# Side chain replacements in a nanobody against a thioredoxin family protein

The target is a thioredoxin family protein from the Terrabacteria group, possibly a single domain of it, and the binder is a nanobody. All structures and outcomes here come from computation, and none has been measured in an experiment.

Target sequence: MRTPDIELLWWAGCPSTDRAQAELEQALGDVGLSNARVRRTEIDTDDEASSRGFLGSPTILVDGVDVASPSPEGDVGLSCRVYRRRDGRISPTPDPDDMREALQRAARAREEDGR

Starting design: EVQLLESGGGEVQPGGSLRLSCAASGFTISDFYMSWYRQAPGKQREWVSTIQTFGYTKYAESVKGRFTISRDNAKNTLYLQMSSLRAEDTAVYYCAAMNEELLLLLLSRGGSFAYWGQGTLVTVKP

Residues are numbered sequentially along each chain, without an antibody numbering scheme.

The starting design sits around the target loop from W11 to P15. The binder's Y33 (CDR1) rests on target C14 and P15, and framework W47 on target W11. In CDR2, T50 covers target G13, Q52 hydrogen bonds to the backbone of target A12, and K58 forms salt bridges with target E42 and D44. In CDR3, M98 meets target P15 and E100 pairs with R19 on a target helix, while L103, L104, L107 and F113 spread over the target's nonpolar C80, V82, I90 and P92.

Variant 1. Replacing Y with K at position 33 is predicted to destabilize the complex severely. The tyrosine lies against target C14 and P15, whereas the lysine variant has no reliable placement. A flexible, charged chain is probably a poor substitute for a flat ring on this nonpolar surface. The starting design remains the running best.

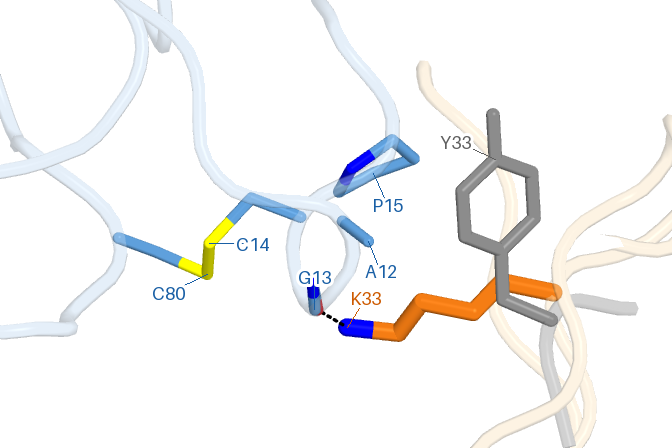
Y to K at position 33 near target A12 to P15 and C80, with the old side chain gray, the new one orange and target residues blue. In every panel, a dashed line is a polar contact in that particular model; some don't hold up in repeat predictions, and the text doesn't count them.

Variant 2. With F to L at position 113, in CDR3, the modelled interaction gets stronger. Phenylalanine presses on target C80, while the smaller leucine only grazes C80 and V82, so the contacts alone do not explain the gain. This becomes the running best.

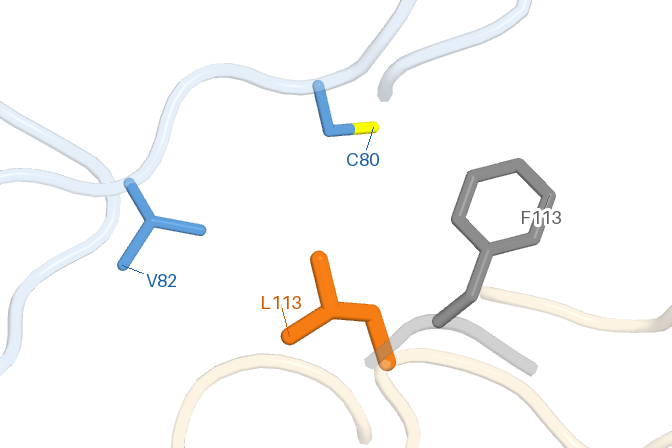
F to L at position 113, beside target C80 and V82.

Variant 3. Together, Y to L at position 33 and K to Y at position 58 are predicted to be very harmful. The pair removes both the ring over target G13 to P15 and the positive charge facing target E42 and D44, and no dependable pose emerges. Either loss could be responsible, and neither replacement is kept.

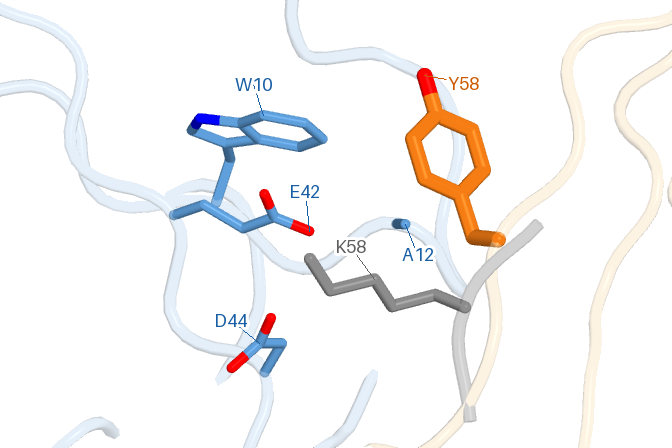
K to Y at position 58, with target W10, A12, E42 and D44.

Variant 4. The modelled interaction gets weaker with K to N at position 58 and N to K at position 99. The binder adopts another pose, in which neutral N58 hydrogen bonds to target R52 and the backbone of G64 in place of the old salt bridges. In CDR3, N99 brushes target P15, but K99 finds no steady partner. Losing the charge pairing may be what lets the binder shift, and the running best stands.

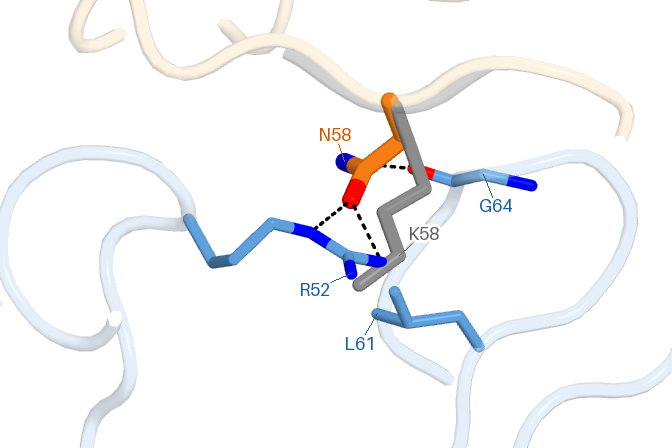
K to N at position 58 near target R52, L61 and G64, with the old binder laid onto the new pose.

Variant 5. On its own, T to N at position 50 is predicted to destabilize the complex greatly. Threonine sits against target G13, and with asparagine the binder cannot be placed with confidence. Glycine allows a close approach, which may suit a compact, branched side chain better than a polar amide. The replacement is dropped.

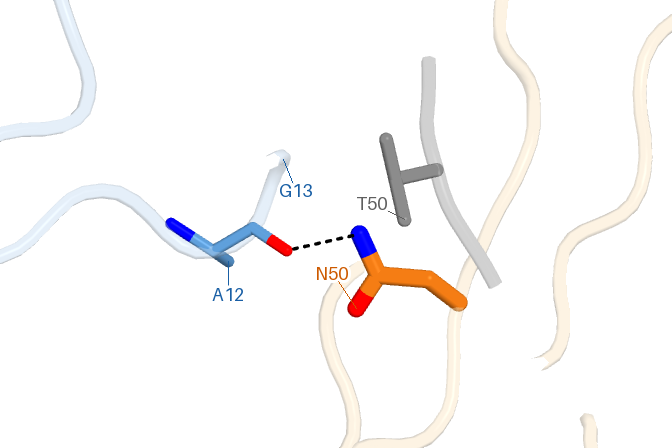
T to N at position 50, facing target A12 and G13.

Variant 6. Combining Q to L at position 52 with E to D at position 100 makes the modelled interaction much weaker, so both are discarded. No trustworthy pose is found. Leucine's side chain cannot make glutamine's hydrogen bond to the target A12 backbone, and the shorter aspartate may struggle to reach target R19.

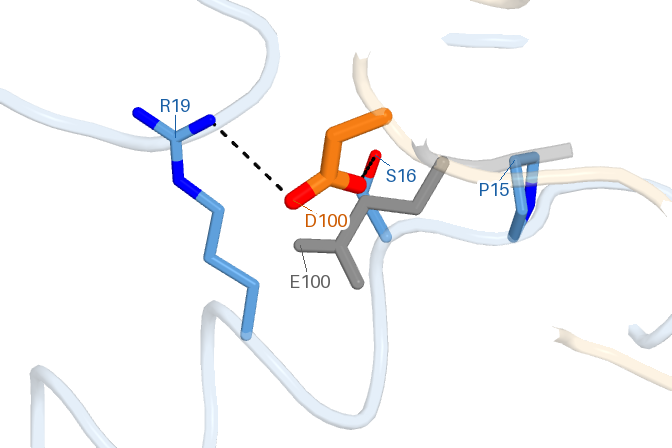
E to D at position 100, with target P15, S16 and R19.

Variant 7. The pair T to I at position 50 and L to F at position 113 is predicted to be very harmful. Isoleucine still meets target G13 and phenylalanine returns to target C80, but binder W47, K58 and L107 lose their respective contacts with target L78, A12 and S91. The extra bulk may nudge the interface apart, though reversing variant 2 probably contributes too. The running best is unchanged.

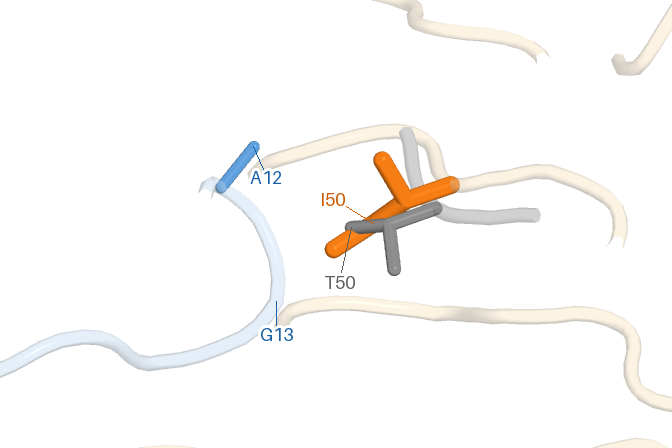
T to I at position 50, facing target A12 and G13.

Variant 8. With Q to K at position 52 and N to D at position 99, the modelled interaction weakens sharply. Charges replace neutral amides beside the target's A12 backbone and P15, and the pose becomes uncertain. Burying either charge without a partner could be costly, and neither carries forward.

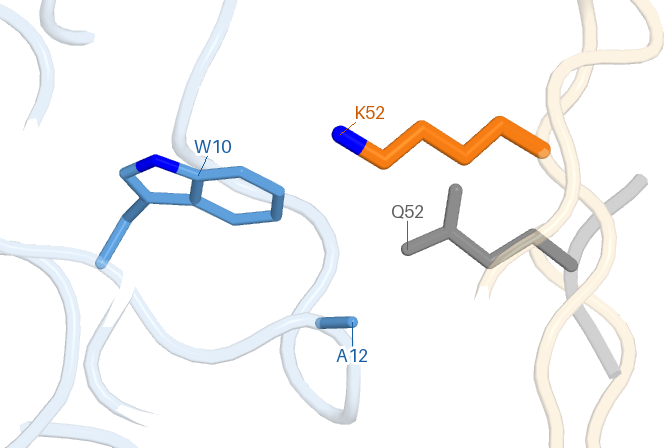
Q to K at position 52, near target W10 and A12.

Variant 9. Making Y to W at position 33 alongside F to D at position 54 is predicted to destabilize the complex greatly. Y33 covers target G13 to P15, F54 in CDR2 has no lasting contact, and the variant lacks a convincing pose. The larger ring or the new charge could be the cause, and both are set aside.

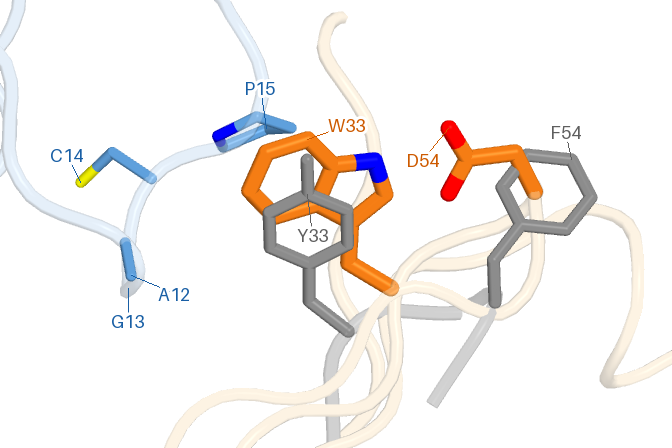
Y to W at position 33 and F to D at position 54, with target A12 to P15.

Variant 10. Pairing Y to W at position 33 with Y to S at position 56 is predicted to be very harmful. Besides changing the ring on the target loop, it removes a CDR2 tyrosine that leans on and hydrogen bonds to target E42, probably beyond serine's reach. No clear pose results, and the running best holds.

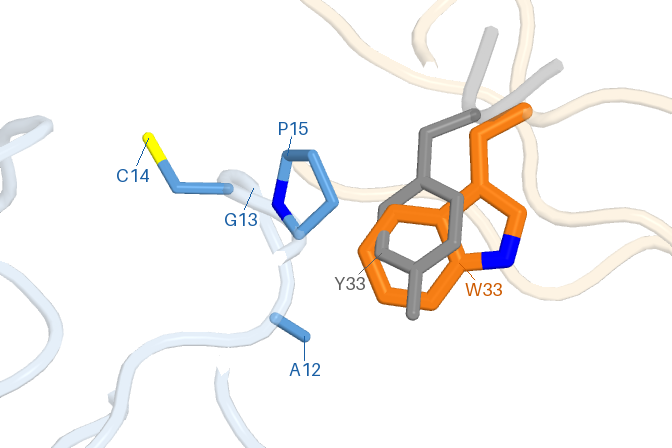
Y to W at position 33, with target A12 to P15.

Variant 11. Two CDR3 replacements, L to I at position 104 and L to T at position 107, are predicted to stabilize the complex. I104 stays on target P92, while the shorter T107 keeps target V82 and I90 but releases S91 and P92. Binder L103 also leaves P92. Binder E100 trades its packing against target R19 for S16 and P92, gaining a hydrogen bond to S16 and keeping its salt bridge. That adjustment may explain the gain, and both replacements join the running best.

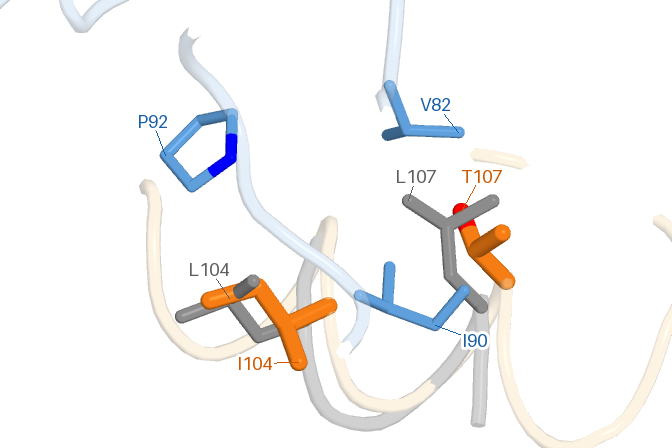
L to I at position 104 and L to T at position 107 near target V82, I90 and P92, with the old binder laid onto the new pose.

Variant 12. The modelled interaction gets far weaker with E to W at position 100 and T to N at position 107. Tryptophan cannot reproduce the salt bridge to target R19, and asparagine lacks threonine's methyl group for target V82 and I90. With no reliable pose, these explanations are tentative. Neither replacement is retained.

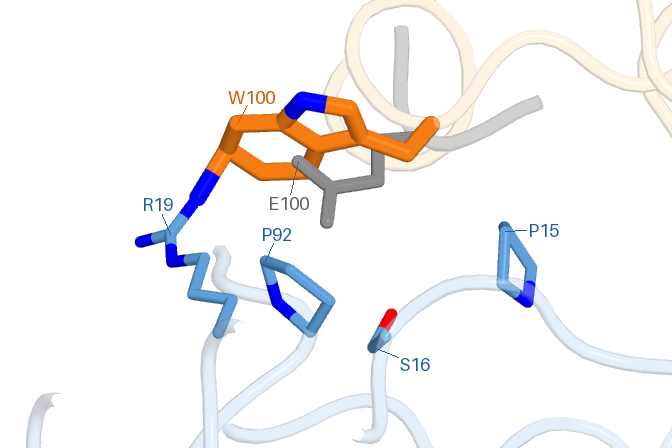
E to W at position 100, with target P15, S16, R19 and P92.

Variant 13. Together, T to V at position 50 and M to T at position 98 are predicted to be helpful. Valine keeps threonine's shape but swaps a hydroxyl for a methyl, and it contacts target A12 as well as G13. Where methionine rests on target P15, T98 only skims G13 and P15, and binder L103 moves from target V82 to P15. A snug nonpolar fit at position 50 is plausible, although the two effects cannot be separated. Both carry forward.

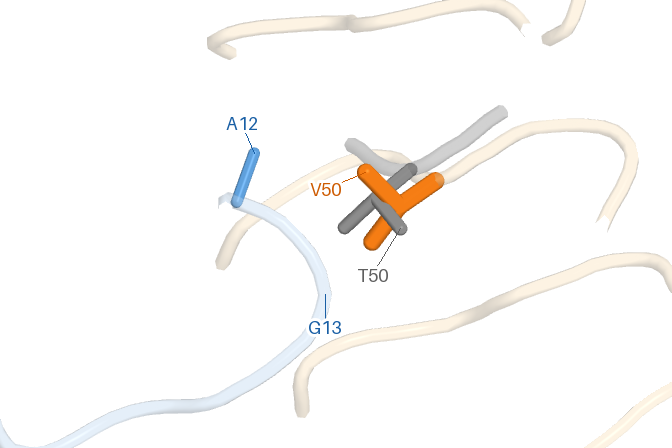
T to V at position 50, facing target A12 and G13.

Variant 14. With T to A at position 107 and L to K at position 113, the modelled interaction gets stronger. Alanine keeps target V82 and gives up I90. Where leucine simply lies against target C80, lysine hydrogen bonds to its backbone and rests on V82. Binder L103 returns from target P15 to V82, and binder E100 loses its packing on target S16. The new hydrogen bond may help offset a close approach between like charges, framework E46 and target D46. This is the new running best.

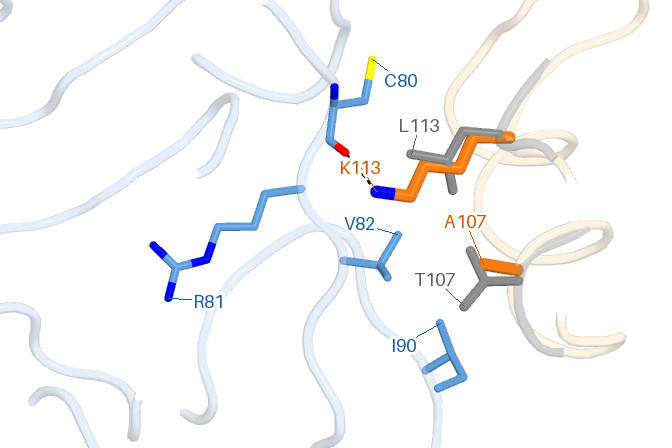
T to A at position 107 and L to K at position 113, with target C80, R81, V82 and I90.

Variant 15. Adding N to V at position 99 and A to W at position 107 is predicted to destabilize the complex severely. The pose changes, and position 99 exchanges its light touch on target P15 for C80 and P92. Unlike alanine on target V82, W107 has no stable partner, perhaps because it is too bulky for that spot. Both are dropped.

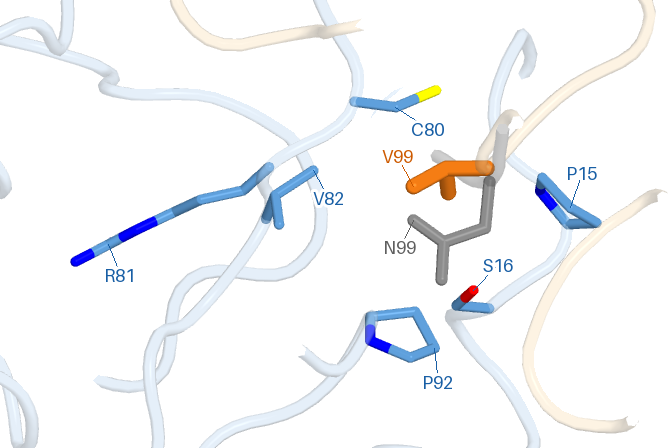
N to V at position 99 near target P15, S16, C80 to V82 and P92, with the old binder laid onto the new pose.

Variant 16. The combination of Y to W at position 33 and I to L at position 104 is predicted to be very harmful. Tryptophan covers target G13 to P15 as tyrosine does, and leucine adds target I90 and S91 to P92, while binder E100 loses target P15. These contacts do little to explain so large a drop. The running best stays.

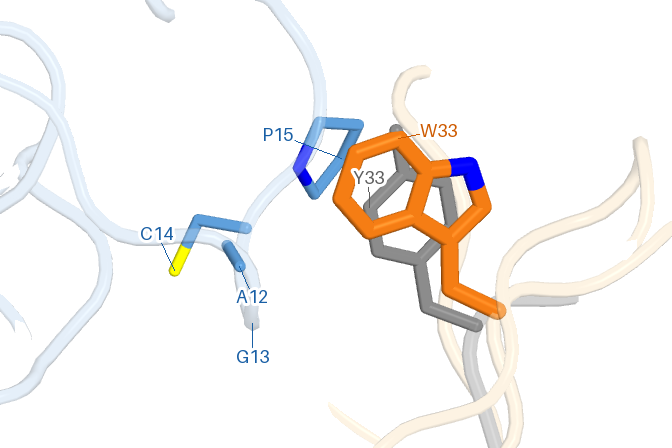
Y to W at position 33, beside target A12 to P15.

The best design overall is variant 14, with a confidently modelled interface and a predicted interaction far stronger than the start's. It differs from the start at V50, T98, I104, A107 and K113.

Final design: EVQLLESGGGEVQPGGSLRLSCAASGFTISDFYMSWYRQAPGKQREWVSVIQTFGYTKYAESVKGRFTISRDNAKNTLYLQMSSLRAEDTAVYYCAATNEELLILLASRGGSKAYWGQGTLVTVKP

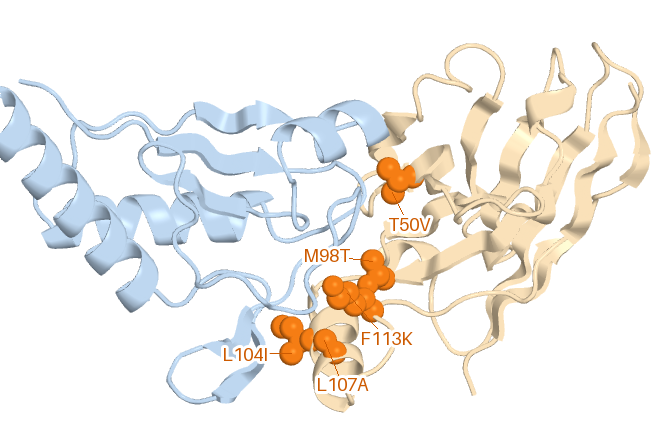
The final complex, with the target pale blue, the binder pale orange and side chains that differ from the start as orange spheres.

What does this target want from a binder? Around its A12 to P15 loop, the predictions favor tyrosine at binder position 33, a small branched residue such as valine at 50, and glutamine at 52 to bond with the backbone. On either side, they favor matched charges: binder K58 for target E42 and D44, and binder E100 for target R19, with a hydrogen bond to S16.

Over target C80, V82 and P92, the favored binder combination is nonpolar L103 and I104, a small residue at 107, and lysine at 113 reaching the backbone. The clearest things to avoid are lysine at 33 and asparagine at 50, each tested alone. Tryptophan at 33, 100 or 107, isoleucine at 50, and losing Q52 or K58 also fare poorly in the predictions, though always alongside a second replacement.